# Side-chain substitutions in a minibinder against a Leptospira helix-turn-helix protein

Target, a DNA-binding helix-turn-helix protein from Leptospira (possibly one domain of it): MSESDKKKLLLAKRFSEFFKAVGKTQEEFANRIGVSRSNISSWMNAVHGISGTALKAMEHEFDLNIRWYLTGSGEKFLDKNEGSNWSELEAEWEFSNRIHHNPKLKKLIEILFEVEEVDYSVIEELLRRFQKRKS

Starting binder, 72 residues: QELEKEAVEELKELLEEEHPDFADYFDAGDGDDDDYSLDDALYLIKIFLRDGEIDFANKVFQIIFKYLEKEQ

The predicted pose of the binder on its target:
């Protein structure tokens, strides 16, 4: 049996474990995530895999941990408290990424690290003169 | 919002190299179509950020951004 075939059986097994743990009928489970009941049976029997769209629906409706489904690592259900921090982490990553990909801005920020905090208000007032009001 | 097939292939290559278990995320094979939305790719970033894989999430973003810049 190929490594690909072994992975497909493992994914079907994990889906079946998750489905059982959710504790809904196939019809109710399928209705909640917007798929057919035959899709549930196909996933359980490794007929084909589960799309990213369907996995996202399972995370949204039933707190599936997609990393656990794909890798076996971690818990099968997400902790709801972890979900509350996602927008903050994404915003922090986006902010850092904008700086990383703008060398002139990055240099300005590095200079600001050397500036005393007492002078930040003066610098802020200067920057406001160049700040665009539309965006 | 459809992601270009070239972008999807590049993402798959990246996943096979560094996180091969995640390659199945794009290769679900539900038999209906091969279209992959931009939202599916951005959700991958969310998963890796949640797991603390910030450098890898940035690599995924760079691929997506490259193809979005081409699309004007």
């Amino acid at each position: 049996m190929s490594e690909s075939d072994k992975k497909k059986l493992l994914l079907a097994k994990r889906f079946s474990e998750f489905f059982k743990a959710v504790g809904k009928t196939q019809e109710e489970f399928a209705n909640r995530i917007g798929v057919s009941r035959s899709n549930i049976s196909s996933w359980m029997n490794a007929v084909h895999g589960i799309s990213g769209t369907a996995l996202k629906a399972m995370e949204h409706e039933f707190d599936l941990n997609i990393r656990w489904y794909l890798t076996g690592s971690g818990e099968k259900f997400l902790d709801k408290n972890e979900g509350s921090n996602w927008s903050e982490l994404e915003a922090e990553w986006e902010f850092s990424n904008r700086i990383h990909h703008n060398p002139k801005l990055k240099k300005l920020i590095e200079i600001l690290f050397e500036v005393e905090e007492v002078d930040y208000s003066v610098i802020e007032e200067l920057l406001r003169r160049f700040q665009k009001r539309k965006s | 919002q459809e992601l270009e097939k070239e972008a999807v292939e590049e993402l798959k290559e990246l996943l096979e190299e560094e996180h091969p278990d995640f390659a199945d995320y794009f290769d679900a094979g539900d038999g209906d179509d091969d279209d992959y939305s931009l939202d599916d790719a951005l959700y991958l970033i969310k998963i890796f950020l949640r797991d603390g894989e910030i450098d890898f999430a940035n690599k995924v973003f760079q691929i997506i951004f490259k193809y979005l810049e081409k699309e004007q």

The binder's second helix lay against target Lys7, Leu11, Leu70 and Thr71. Its third crossed target Lys56, Glu59, Ile66, Arg67 and Trp86, and its fourth followed the target helix bearing Trp93, Asn97 and His101.

All structures and binding effects reported here were predicted, and none was measured. A script chose the substitutions, always in the binder, and each candidate was compared with the baseline, the best design up to that point.

## F22E, K46P and A57L

Phe22 packed against target Arg67, Leu70 and Thr71, Lys46 rested on target Trp86, and Ala57 grazed target Trp93. Together, the substitutions sharply reduced predicted engagement. No reliable complex emerged. A charge beside target Leu70 or a proline within helix 3 could each have been disruptive.

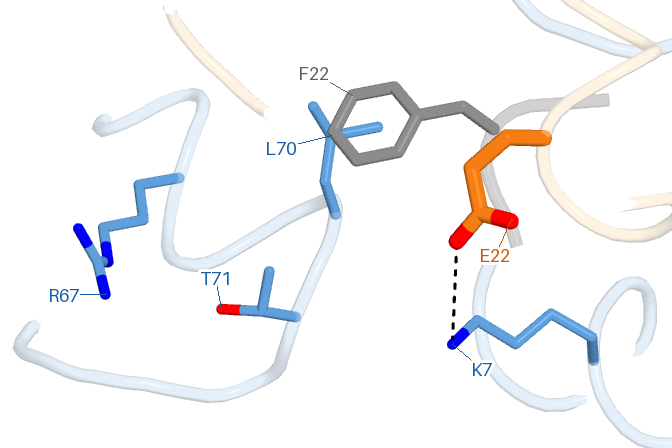
F22E near target Lys7, Arg67, Leu70 and Thr71, with the old side chain gray, the new one orange and target residues blue. These views use one predicted model apiece and draw its polar contacts as dashes; only those that persist from model to model count as bonds in the text.

## D24F and A28G

Asp24 formed a salt bridge with target Lys7 and contacted Leu11, while loop residue Ala28 lay on target Ser51. The pair seemed neutral for predicted binding and was not kept. Phe24 packed on target Lys7 and Leu11, Gly28 made only light contact, and binder Gly29 gained a backbone hydrogen bond to target Gly49. These gains may have offset the lost salt bridge.

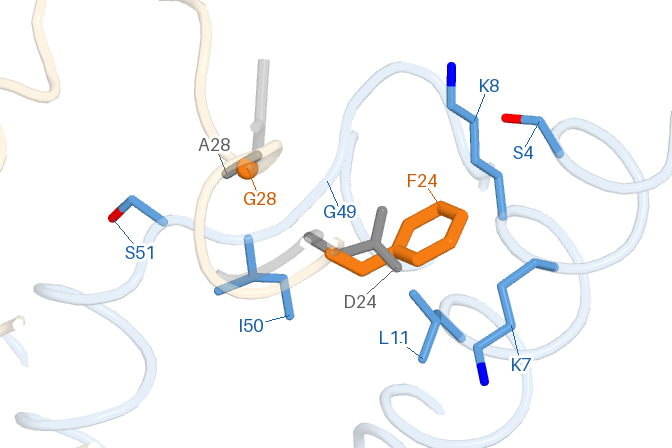
D24F and A28G near target Lys7, Leu11, Gly49 and Ser51.

## G29D, I45V and F65E

Gly29 brushed target His48 and Gly49, whereas Ile45 and Phe65 had no persistent contacts. This candidate outperformed the baseline in prediction and replaced it. Val45 packed on target Trp93, but Asp29 and Glu65 made only marginal contacts, and binder Asp39 lost its salt bridge to target Lys56. The added packing may have helped, although no substitution was isolated.

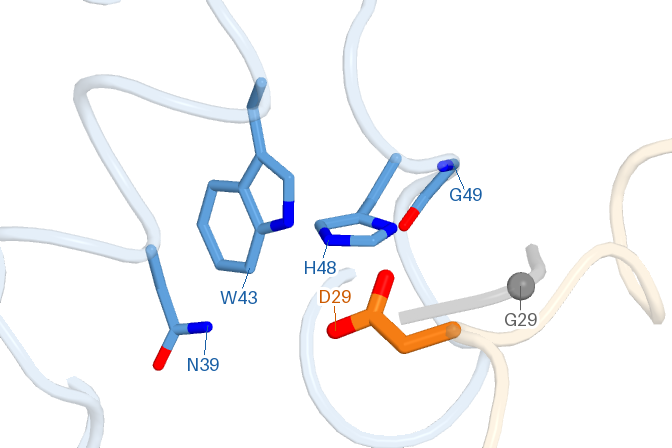
G29D near target Trp43, His48 and Gly49.

## Y43K and K46V

Tyr43 contacted target Lys56, Glu59, His60 and Ile66 and hydrogen-bonded to Glu59; Lys46 lay on target Trp86. Predicted engagement fell. Lys43 formed a salt bridge with target Glu59 but no longer reached His60 or Ile66, while Val46 still met target Trp86. A flexible cation beside target Lys56 may have fitted less well than a ring.

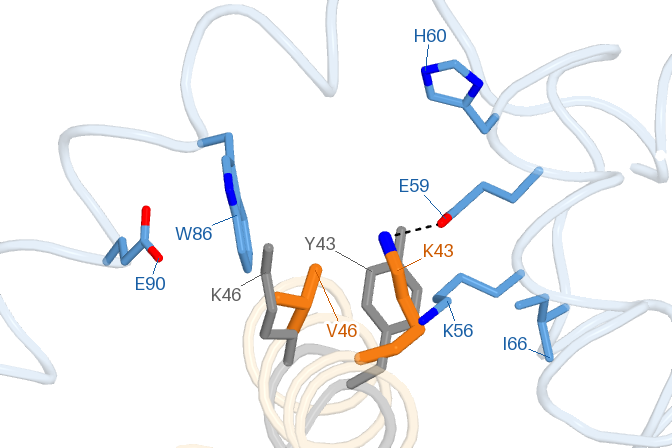
Y43K and K46V near target Lys56, Glu59, Ile66 and Trp86.

## D39N and E65Y

Asp39 lightly touched target Lys56, as Glu65 did target His100 and His101. The substitutions appeared to hurt computed binding. Asn39 remained marginal, and Tyr65 packed on target His101. The contacts did not explain the decline, though removing negative charge near lysine and histidines might have contributed.

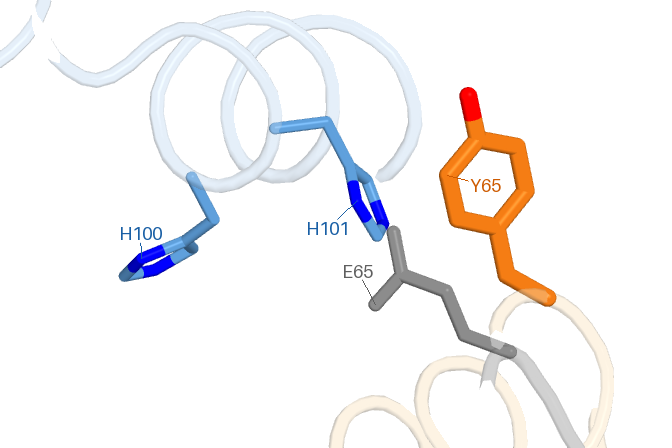
E65Y near target His100 and His101.

## D27N and Q62K

Neither Asp27 nor Gln62 held a stable target contact in the baseline. The candidate was predicted to perform like the baseline and was set aside. Asn27 and Lys62 were equally detached, which probably explained the indifference to charge.

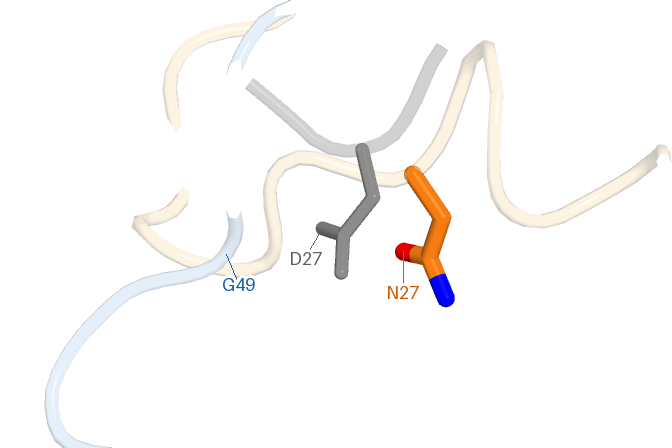
D27N near target Gly49.

## L49R and Q62L

Leu49 packed on target Trp93, and Gln62 was free of the target. Modelled engagement was reduced. The binder shifted, with Arg49 forming a salt bridge to target Glu92 and Leu62 still making no contact. Binder Tyr43 reached target Trp86, but binder Val45 left target Trp93. The ion pair apparently did not repay the lost hydrophobic packing.

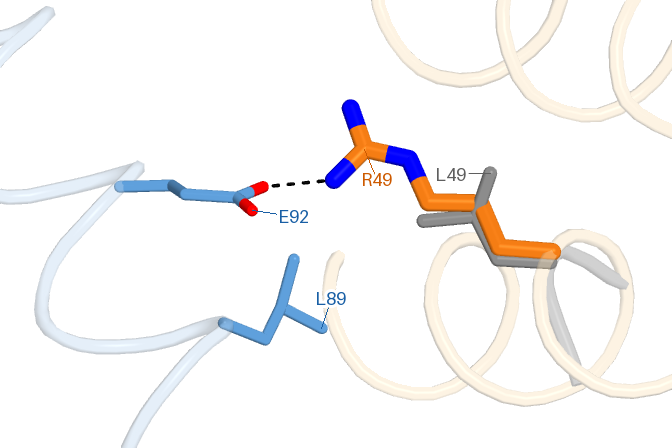
L49R near target Leu89 and Glu92, with the old binder superposed on the new pose.

## Y43H and L49I

Tyr43 spanned target Lys56, Glu59, His60 and Ile66, and Leu49 met target Trp93. The pair greatly helped predicted binding, and this candidate became the baseline. His43 kept the packing on target Lys56 and Glu59 and the hydrogen bond to Glu59, while Ile49 contacted both target Leu89 and Trp93. Binder Asp39 regained its salt bridge to target Lys56, although binder Tyr25 left target Leu70. A smaller polar ring and a branched hydrophobe may have seated helix 3 better, but their contributions were not separated.

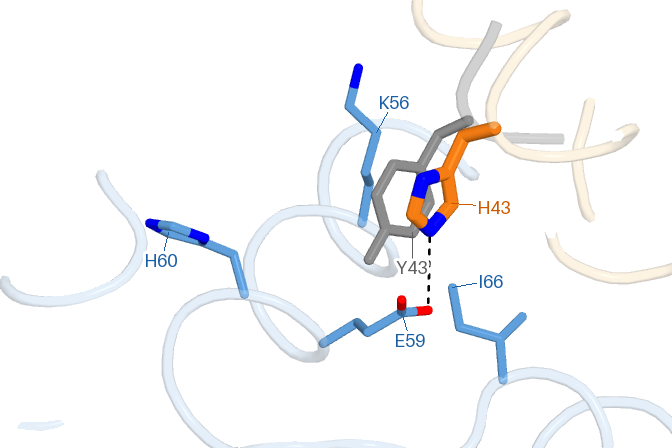
Y43H near target Lys56, Glu59, His60 and Ile66.

## D29A and D51A

Asp29 skimmed target His48 and Gly49, while Asp51 formed a salt bridge with target Arg67. The double-alanine binder underperformed the baseline in prediction. Ala29 and Ala51 barely reached target His48 and Arg67, respectively. Binder Tyr25 and Ile54 gained packing on target Leu70 and Trp93, but this probably could not make up for the salt bridge.

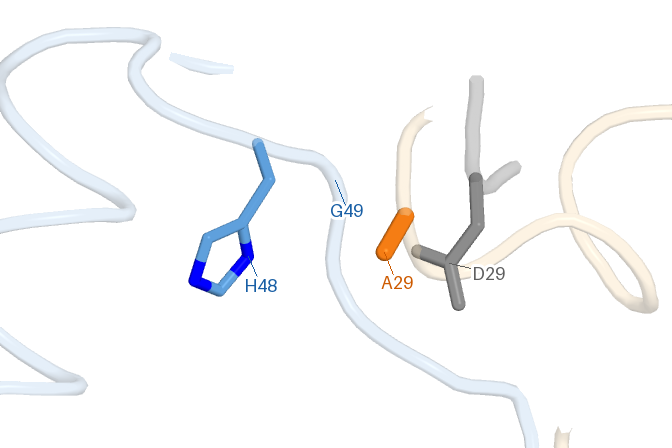
D29A near target His48 and Gly49.

## A28G, D39S, I54F and Q62D

Ala28 lay on target Gly49, Ile50 and Ser51, Asp39 paired with target Lys56, Ile54 contacted target Leu89, and Gln62 had no steady partner. Predicted engagement improved, and all four substitutions were carried forward.

Phe54 packed on target Glu92, Trp93 and Ser96, Asp62 hydrogen-bonded to target His100 and His101, and binder Asn58 gained a hydrogen bond to target Asn97. Ser39 held target Lys56 through a hydrogen bond. Gly28 made lighter contact, while binder Tyr36 settled on target Ser51. A broad aromatic face and a short hydrogen-bond acceptor plausibly anchored helix 4, though neither was tested alone.

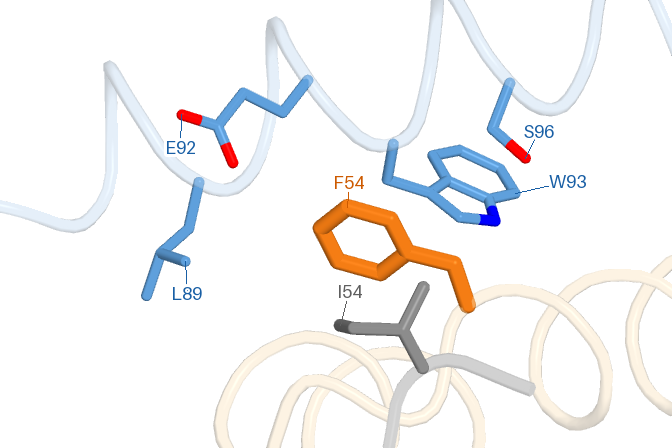
I54F near target Leu89, Glu92, Trp93 and Ser96.

## D21E, Y25F, D29G and D62K

Asp21 formed a salt bridge with target Lys7, and Tyr25 packed on target Gly52, Ile66 and Leu70. Asp29 now paired with target Lys8 and engaged His48, while Asp62 bonded to target His100 and His101. The set severely hurt predicted binding. Both salt bridges disappeared, Phe25 retained only target Gly52, and Lys62 made no lasting contact. Losing polar anchors at both ends of the interface was the likely cause.

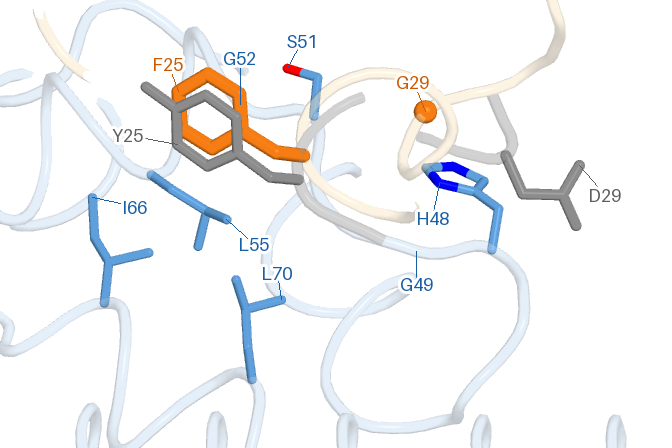
Y25F and D29G near target His48, Gly52, Ile66 and Leu70.

## Y25F and I47V

Tyr25 lay on target Gly52, Ile66 and Leu70, and Ile47 also packed on target Ile66. The binder bearing both substitutions roughly matched the baseline in prediction and was not adopted. Phe25 kept the backbone hydrogen bond to target Gly52 and the Ile66 contact, while Val47 only grazed target Glu59 and Ile66. The hydroxyl and the extra carbon therefore seemed dispensable.

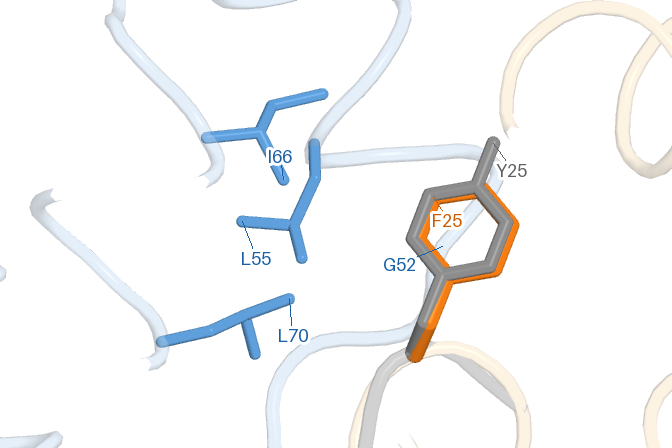
Y25F near target Gly52, Leu55, Ile66 and Leu70.

## F22Q, D40I, I49T and F54V

Phe22 covered target Arg67, Leu70 and Thr71, and Asp40 bonded to target Thr53 and Lys56. Ile49 contacted target Trp86, Leu89 and Trp93, and Phe54 also lay on target Trp93. Predicted engagement dropped steeply. The binder could not be placed with confidence, probably because hydrophobic packing and a salt bridge were stripped from all three interface helices taken together.

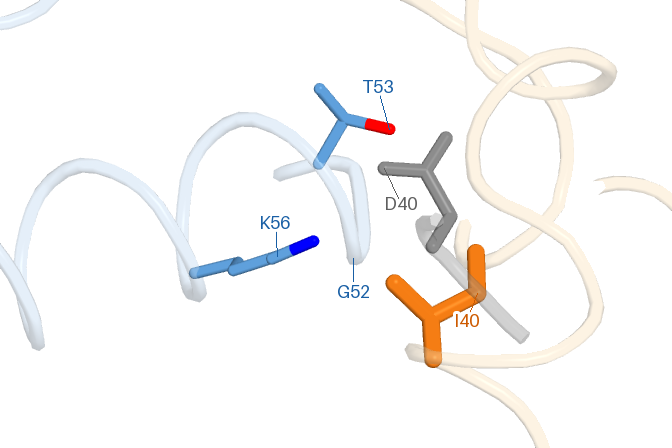
D40I near target Gly52, Thr53 and Lys56.

## D29H, S39N, F54S and N58F

Asp29 paired with target Lys8, Ser39 bonded to target Lys56, and Phe54 packed around target Trp93. Asn58 hydrogen-bonded to target Trp93, Ser96 and Asn97. The substitutions seemed to weaken modelled binding. His29 made backbone-mediated bonds to target His48 and Gly49 but no salt bridge, and Asn39 and Ser54 scarcely touched the target. Phe58 packed on target Trp93 and Ser96, apparently without compensating for the lost ring and hydrogen bonds.

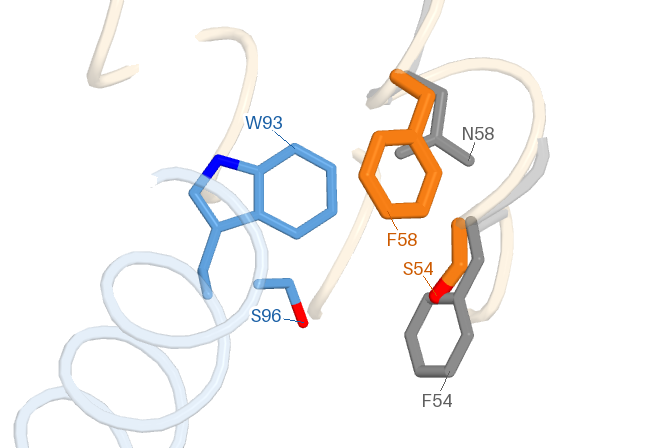
N58F and F54S near target Trp93 and Ser96, with the old binder superposed on the new pose.

## Y25F, I47V and N58I

Tyr25 and Ile47 shared target Ile66, while Asn58 bonded to target Trp93, Ser96 and Asn97. This candidate was predicted to underperform the baseline. Ile58 packed on those residues and target His100 without hydrogen bonding, and binder Phe54 lost target Ser96. Because Y25F with I47V had been neutral, the decline pointed to N58I, most likely through loss of the amide.

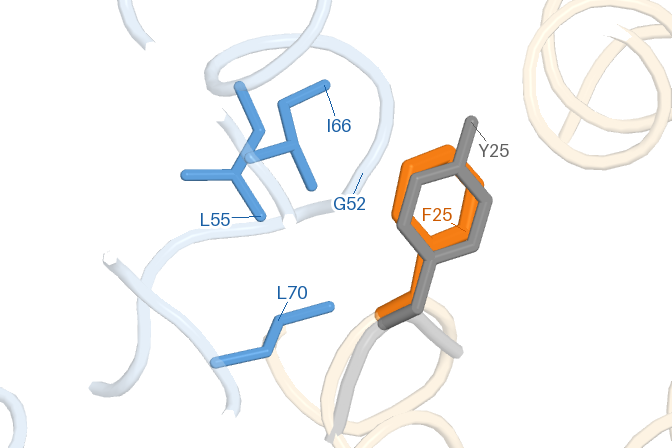
Y25F near target Gly52, Leu55, Ile66 and Leu70.

## D24G, S39D and H43Y

Asp24 engaged target Lys7 and Leu11, Ser39 bonded to target Lys56, and His43 bonded to target Glu59. Computed engagement was greatly reduced. Asp39 restored a salt bridge to target Lys56 and Tyr43 reached target Ile66, but Gly24 lost its former partners, and binder Asp40 stopped packing on target Thr53. Since phenylalanine had been tolerated at position 24, glycine may have cost packing and helix stability more than charge. The returning tyrosine may also have contributed.

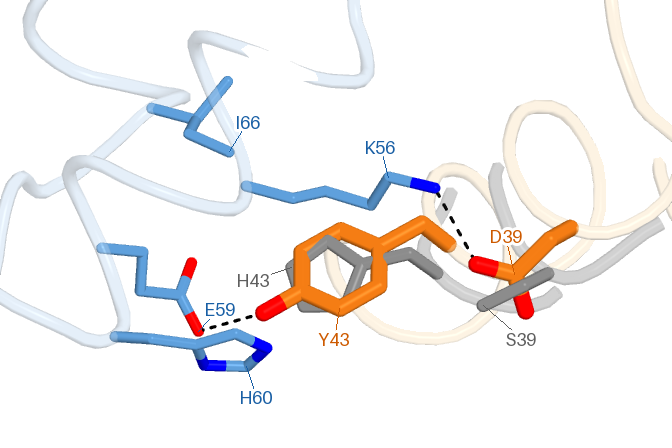
H43Y and S39D near target Lys56, Glu59, His60 and Ile66.

## D21S, R50L and F54L

Asp21 and Arg50 formed salt bridges with target Lys7 and Glu59, respectively, and Phe54 lay on target Glu92, Trp93 and Ser96. The set was highly detrimental to predicted binding. Ser21 made only glancing contacts, Leu50 packed on target Arg67 instead, and Leu54 lost steady contact. The combined loss of ion pairs and aromatic packing probably loosened the whole interface.

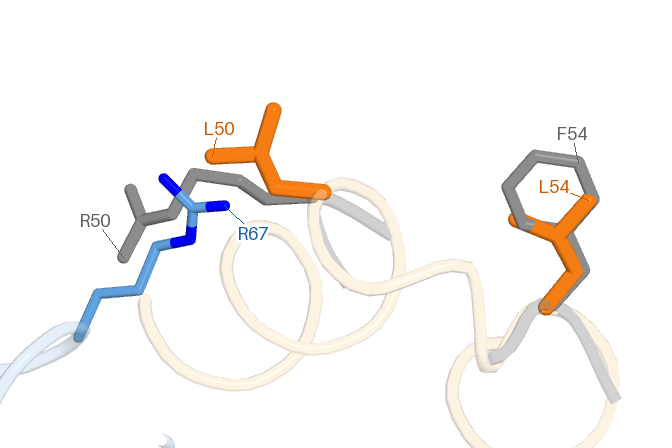
R50L and F54L with target Arg67, with the old binder superposed on the new pose.

## D21E, S37R and D40S

Asp21 paired with target Lys7, Ser37 brushed target Lys56, and Asp40 bonded to target Thr53 and Lys56. The candidate fell below the baseline in prediction. Glu21 kept a backbone-mediated hydrogen bond to target Lys7 but again formed no salt bridge, and Ser40 was barely engaged. Arg37 packed on target Thr53 and binder Asp29 gained contacts with target Trp43 and Ser51, apparently too little to replace the ion pairs.

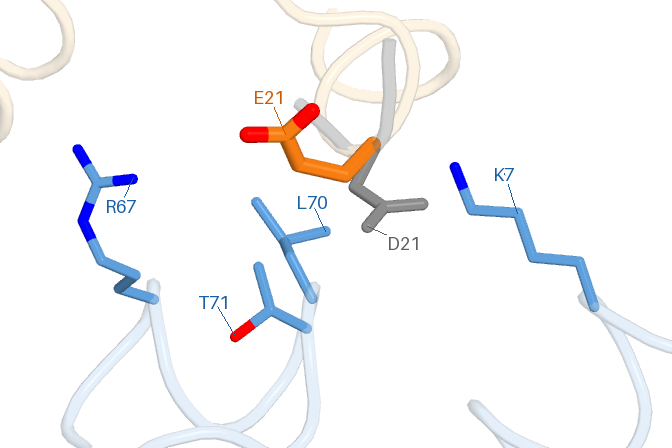
D21E near target Lys7, Arg67, Leu70 and Thr71.

## Y25F and N58I

Tyr25 packed on target Gly52, Ile66 and Leu70, and Asn58 bonded to target Trp93, Ser96 and Asn97. Predicted engagement declined. Phe25 preserved the tyrosine's contacts, whereas Ile58 only packed on target Trp93 and His100, and binder Asp62 lost its hydrogen bond to target His100. This again suggested that position 58 needed its polar side chain.

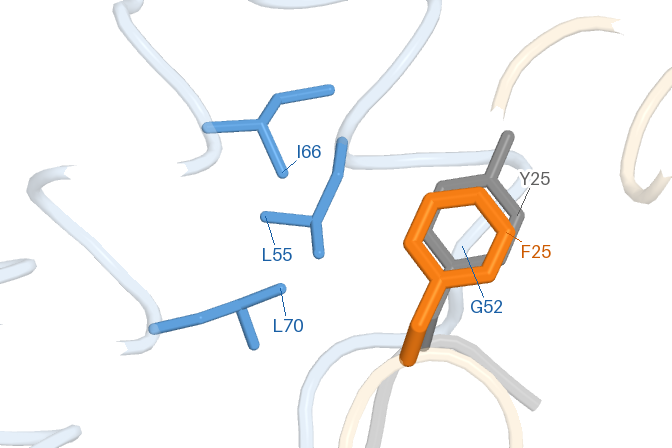
Y25F near target Gly52, Leu55, Ile66 and Leu70.

## The best design and what the predictions favor

The best design carried A28G, G29D, D39S, Y43H, I45V, L49I, I54F, Q62D and F65E. It was predicted to bind far better than the starting binder, with a confidently modelled interface.

Final sequence: QELEKEAVEELKELLEEEHPDFADYFDGDDGDDDDYSLSDALHLVKIFIRDGEFDFANKVFDIIEKYLEKEQ

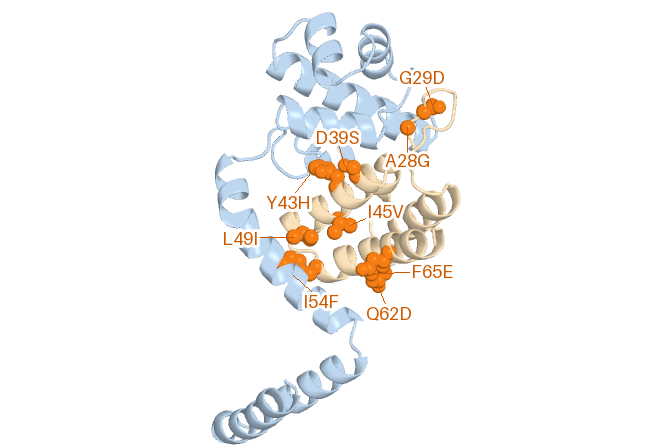
The whole final complex, with the target pale blue, the binder pale orange and side chains that differ from the start as orange spheres.

Most preferences were inferred from grouped substitutions. The predictions favored hydrophobic side chains at binder Phe22, over target Leu70 and Thr71, and at Ile49 and Phe54, around target Trp93. Position 25 accepted either tyrosine or phenylalanine, and position 47 isoleucine or valine.

They also favored complementary charges: binder Asp21, Asp29, Asp40 and Asp51 opposite target Lys7, Lys8, Lys56 and Arg67, respectively, and binder Arg50 opposite target Glu59. Compact hydrogen-bonding side chains were preferred at binder Ser39 and His43, facing target Lys56 and Glu59, and at binder Asn58 and Asp62, along the target helix from Trp93 to His101.

The best-supported change to avoid was a hydrophobe in place of binder Asn58. Candidates were also predicted to fare worse with polar residues at binder positions 22 or 49, smaller residues in place of Phe54, glutamate at 21, glycine at 24 or proline at 46.